Minibinder mutations against the Dyella solisilvae DUF2384 protein

The target was a DUF2384 domain-containing protein from Dyella solisilvae, possibly a single domain of it. Its site was mostly helical, mixing nonpolar and charged side chains, and faced the two helices of a 71-residue minibinder. All structures and binding outcomes here were computed, and none was tested experimentally.

Target sequence: MPHQNEFPSTDFARKARSPMADLDRVILAASEVALDRRKVMEWLEEPLAAFRGKTPLQLVAEGQADDLLAYIASVESGFVG

Starting binder: MEEEESEERLIRRFRRIIEFLIELFIEEIRESGLSPKELIELIESFIKTVIYLLRYFLELLEEEEEEEEEQ

Here is the predicted structure of the unmutated complex.
């Protein structure tokens, strides 16, 4: 299913869904699953194969933080590794 | 090449992440048409995120110092 609604002049971009607030959410979620909190900061700049080599920072900047959060939740189950 | 300057590495990461936030902030401002209320909300969000990151990195630096003192 392609996402075709990338013309945001909506309240979402103006309110709580700014890329900056989304970064806080991502760091918090990753910190809950990480064994070493220093690795979270390194991970923010690591390309992810699941997202065609985009980094977590790039995903947040592109408004895809919710997808990244779902990814973090999936790896938390431990079946990936 | 076995440099043990983990604090410098943490500070370098903090700087890069802050630079990323500044670029996002500038891009949002360059979108013309922001009302005064929208601008204030953007500035508030930027400041809150910077403070959160600063506290996160300060805690990491303190954890490294405490672990070294125990050894």
């Amino acid at each position: 299913m392609p996402h075709q609604n990338e013309f945001p002049s909506t309240d979402f971009a103006r309110k709580a869904r700014s890329p900056m607030a989304d970064l806080d959410r991502v760091i918090l979620a990753a910190s809950e699953v990480a064994l070493d909190r220093r690795k979270v900061m390194e991970w923010l700049e690591e390309p992810l194969a699941a997202f065609r080599g985009k980094t977590p920072l790039q995903l947040v900047a592109e408004g895809q933080a919710d997808d990244l959060l779902a990814y973090i939740a999936s790896v938390e189950s431990g079946f990936v590794g | 090449m076995e440099e043990e300057e983990s604090e410098e590495r943490l500070i370098r990461r903090f700087r890069r992440i802050i630079e990323f936030l500044i670029e996002l902030f500038i891009e949002e401002i360059r979108e013309s048409g922001l009302s005064p209320k929208e601008l204030i909300e953007l500035i508030e969000s930027f400041i809150k995120t910077v403070i959160y990151l600063l506290r996160y990195f300060l805690e990491l630096l303190e954890e490294e110092e405490e672990e070294e003192e125990e050894q």

Each mutant was built on the best binder so far, called the reference, and compared with it. Mutations always name binder residues, and target residues are marked as such.

Predicted binding by the L10->I, F20->Y, E59->D mutant trailed the reference by far. L10 had packed on target R38, F20 had lain against target L57 and A61, and E59 had formed a salt bridge with target R37. The mutant had no reliable pose. An added hydroxyl on a nonpolar patch or a shorter acid could each have hurt.

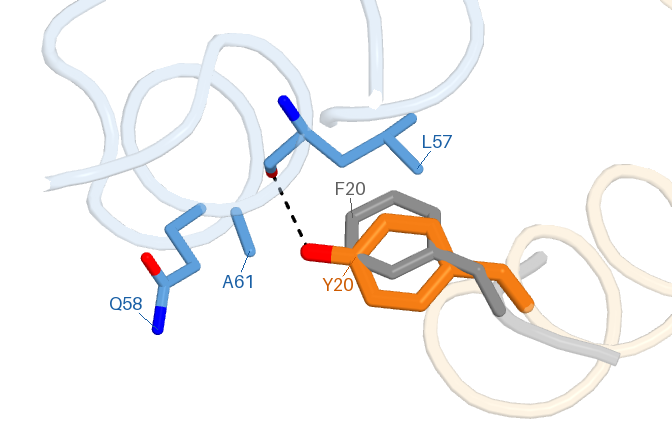
F20->Y near target L57, Q58 and A61, with the old side chain gray, the new one orange and target residues blue. Each close-up shows one of several predicted models, with close polar atoms joined by dashes; the text follows the consensus of the predictions, so the two can differ.

The binder carrying S45->A and F46->L showed a loss of predicted affinity. S45 had hydrogen-bonded to target S18, and F46 had packed on target M20. Alanine lacks the hydroxyl and leucine offers less surface than a ring, but with no dependable pose the cause stayed open.

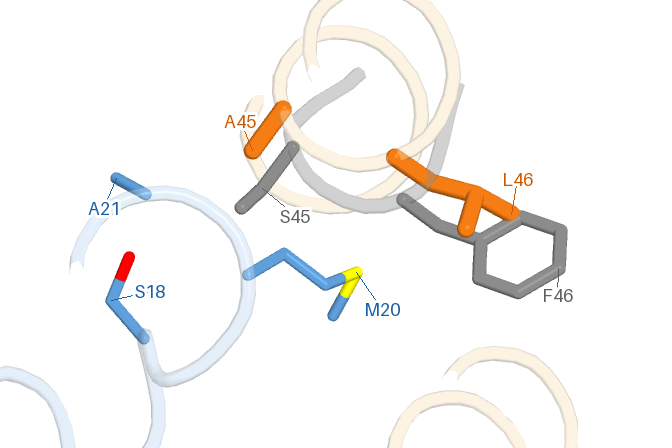
S45->A and F46->L beside target S18, M20 and A21.

Together, T49->V, Y56->F and L60->T appeared to boost predicted binding, and this mutant became the reference. V49 gave up threonine's hydrogen bond to the target M20 backbone and packed on target L23, D24 and I27. F56 lost tyrosine's hydrogen bonds to target S31 and the R37 backbone, but kept its packing on target I27, R37 and M41 and added V40. T60 retained only target R38.

Elsewhere, binder E28 gained hydrogen bonds to target S18 and the M20 backbone, while binder S45 lost its bond to S18. Better nonpolar packing, with E28 taking over the polar partners, may explain the gain.

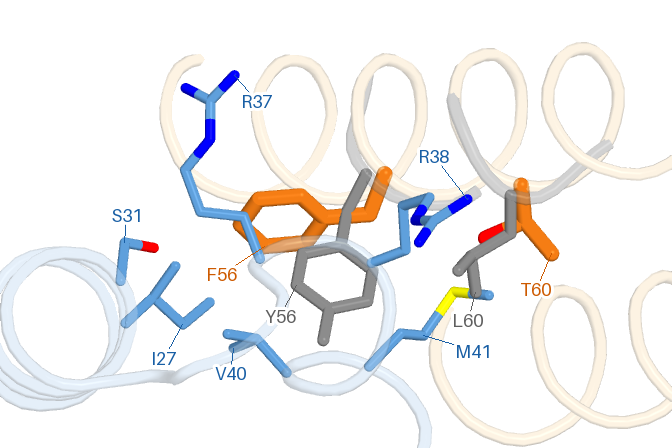
Y56->F and L60->T among target I27, S31, R37, R38, V40 and M41, with the old binder laid onto the new pose.

R13->F, R16->S and E38->K made the binder bind far worse in the model, leaving no trustworthy pose. Both arginines had formed salt bridges with target E45, and R13 had also packed on target M41 and E42. Binder E38 had no lasting contact, so losing the charge pairs seemed the likelier cause.

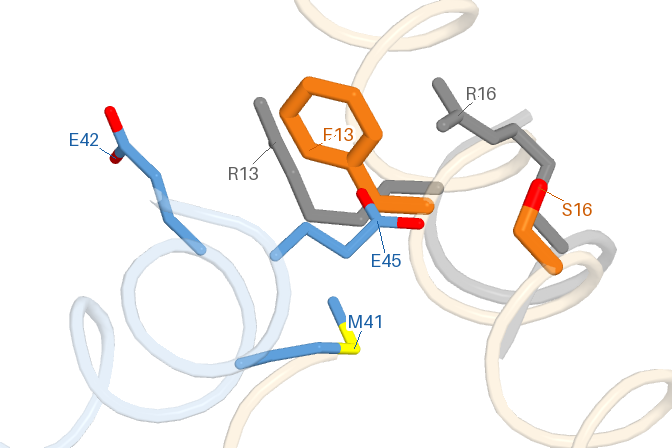
R13->F and R16->S near target M41, E42 and E45, overlaid on the earlier pose.

The E63->H change left predicted affinity about the same and was not kept. E63 had packed and formed a salt bridge with target R38, whereas histidine only grazed it, suggesting that this charge pair contributed little overall.

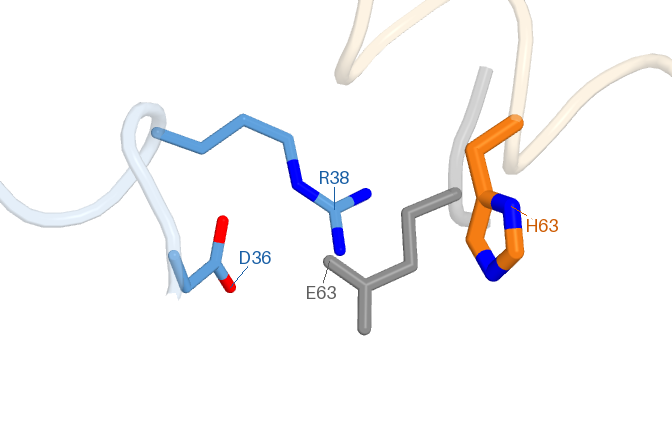
E63->H beside target D36 and R38.

Modelled binding with K48->Y, Y52->M and F57->K fell far below the reference, and no pose was convincing. K48 had rested on target D24, Y52 on target I27, and F57 lightly on target M41. Removing a positive charge beside an acid, or adding one near methionine, might have been costly.

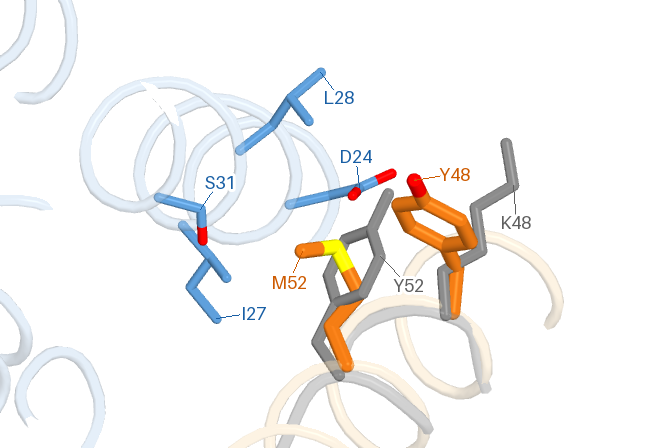
Y52->M and K48->Y near target D24, I27, L28 and S31, overlaid on the earlier pose.

Compared with the reference, the L42->V mutant gained predicted affinity, and it was carried forward. Leucine had packed on target M20, while the smaller valine only brushed target S18 and M20. Relief of crowding was possible, though the contacts did not explain the gain.

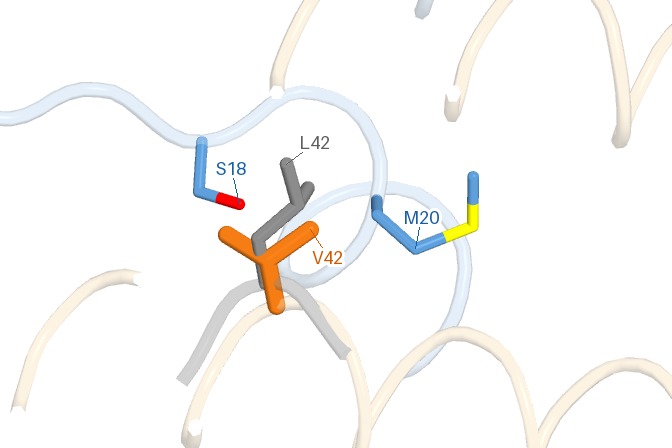
L42->V beside target S18 and M20.

R13->N, S45->L and T60->Q appeared to compromise predicted binding severely. N13 still touched target M41 but lost target E42 and the salt bridge to E45. L45 added target D24 to serine's contacts with M20 and A21, and Q60 packed on target R38. Binder K48 gained a salt bridge to target D24, but V49 left target I27 and L53 left target M41. The lost arginine and the disturbed packing were both plausible causes.

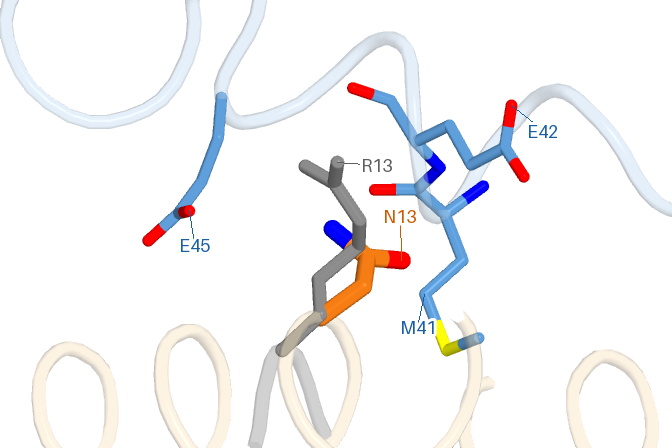
R13->N near target M41, E42 and E45.

R13->E with V49->H gave a much poorer predicted binder, with no credible pose. Glutamate put a negative charge where arginine had met target E42 and E45. Histidine put a bulky polar ring where valine had fitted against target L23, D24 and I27. Either repulsion or crowding could have been responsible.

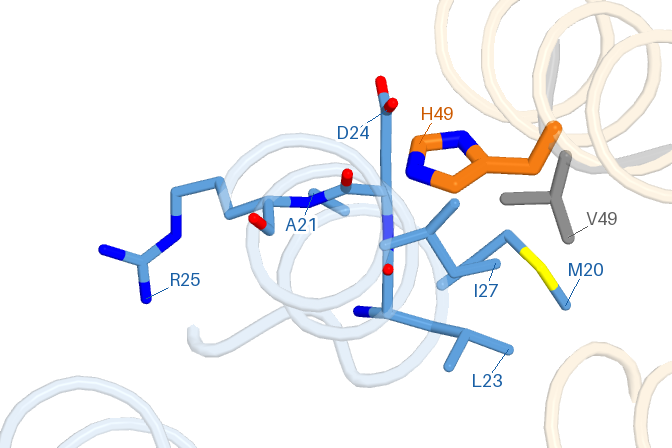
V49->H among target M20, A21, L23, D24, R25 and I27, overlaid on the earlier pose.

The F20->L, F46->W and E59->W changes sharply decreased predicted affinity, and the pose became uncertain. The old residues had packed on target L57 and A61, on M20, and on R38, respectively. Leucine may have underfilled the first patch, or the tryptophans may have been too large.

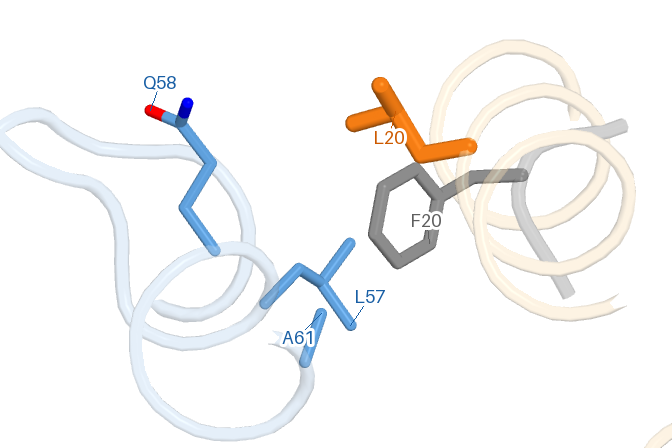
F20->L facing target L57, Q58 and A61.

Computed binding by the F20->I, E31->R, E38->T mutant lagged far behind the reference, without a reliable pose. Neither glutamate had held a steady target contact. That pointed to position 20, where branched isoleucine may not have covered target L57 and A61 as the ring did.

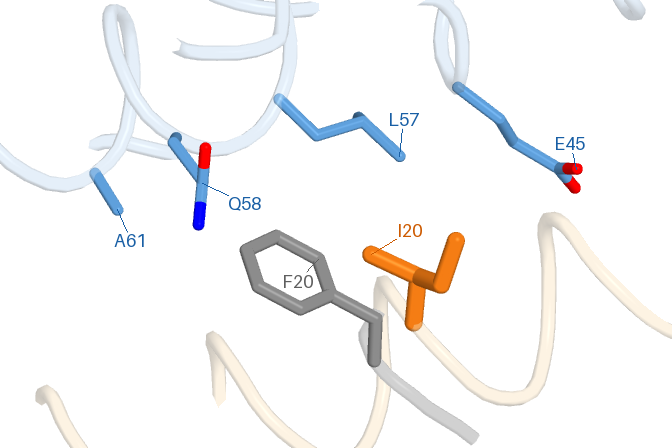
F20->I near target E45, L57, Q58 and A61.

The binder with F14->M, L53->M and F57->H showed a large loss of predicted affinity and could not be placed with confidence. The original residues had all packed on target M41. Flexible methionines and a polar histidine may have loosened this nonpolar cluster.

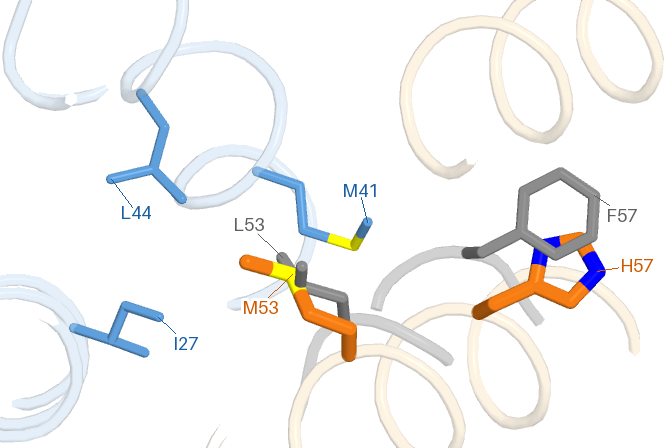
L53->M and F57->H around target I27, M41 and L44.

I18->M and Y52->T appeared to improve predicted binding, and both were kept. Position 18 had no steady target contact before or after. T52 only skimmed target I27, where tyrosine had packed, and binder L53 shifted from target M41 to I27. Binder I17 lost target L57. The smaller residue may have let the second helix settle differently.

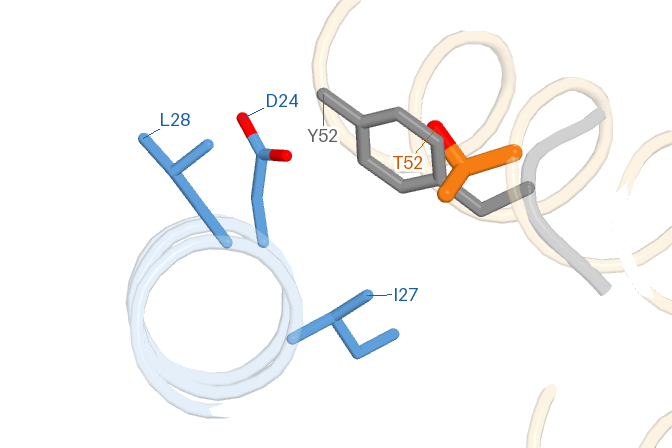
Y52->T near target D24, I27 and L28.

K48->R, E63->H and E66->R made the binder bind better in the model, giving a new reference. R48 kept lysine's packing on target D24 and added a salt bridge, which suits arginine's long reach and broad charged group. H63 traded a salt bridge with target R38 for packing, and position 66 stayed clear of the target. Since E63->H alone had been neutral earlier, R48 was the likeliest contributor.

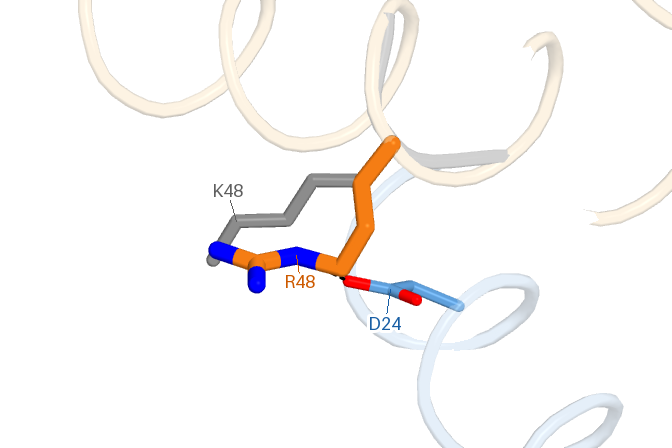
K48->R beside target D24.

The E2->S, F25->Y and E64->I changes increased predicted affinity and were carried forward. Positions 2 and 64 had no steady target contact in either binder, and position 25 only grazed target M20 with either ring. The contacts offered no explanation.

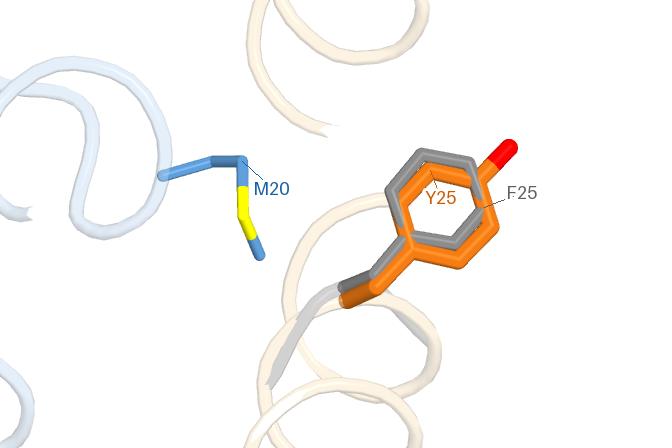
F25->Y beside target M20.

Predicted binding with F20->M, L24->Y and E38->S fell well short of the reference. Binder M20 kept target L57 but lost A61. Y24 held target A61, packed on L57 and hydrogen-bonded to its backbone, but abandoned target P19 and M20. Position 38 remained out of contact. The lost nonpolar coverage probably outweighed the new bond.

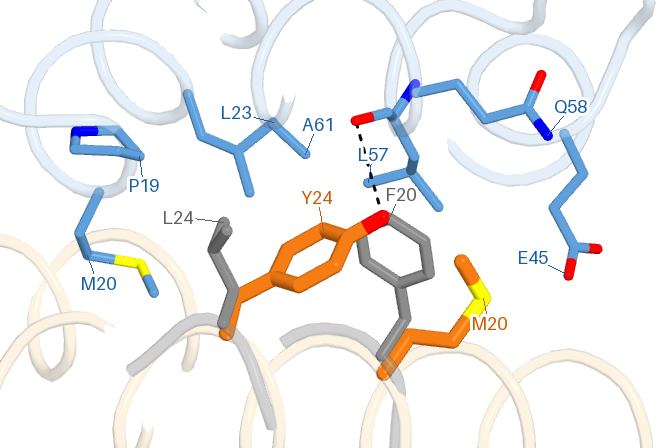
L24->Y and F20->M among target P19, M20, L23, E45, L57, Q58 and A61.

The best design therefore carried E2->S, I18->M, F25->Y, L42->V, K48->R, T49->V, Y52->T, Y56->F, L60->T, E63->H, E64->I and E66->R. Its modelled interface was confident, and its predicted binding was far better than at the start.

Final binder: MSEEESEERLIRRFRRIMEFLIELYIEEIRESGLSPKELIEVIESFIRVVITLLRFFLETLEHIEREEEEQ

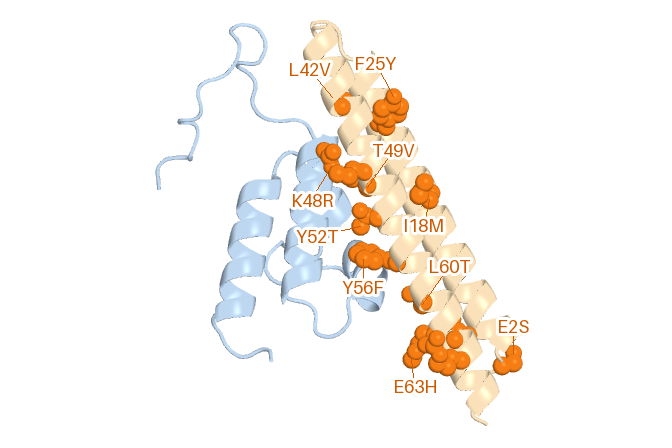
The whole final complex, target pale blue and binder pale orange, with side chains that differ from the start as orange spheres.

The predictions favored a nonpolar center. On the binder's first helix, F20 covered target L57 and A61, while L21 and L24 met target M20. On the second, F46 also met target M20, V49 fitted against target L23 and D24, L53 lay on target I27, and F56 spanned target I27, R37, V40 and M41. Smaller side chains were favored at binder positions 42 and 52.

Around that center, the predictions favored matched polar groups: binder R13 and R16 for target E45, R48 for target D24, E59 for target R37, and E28 for target S18 and the M20 backbone. They argued against replacing binder F20, removing the positive charge at 13, or putting bulky or polar side chains at 49 and polar ones at 57. Those changes always came with other mutations, so their individual costs remained inferences.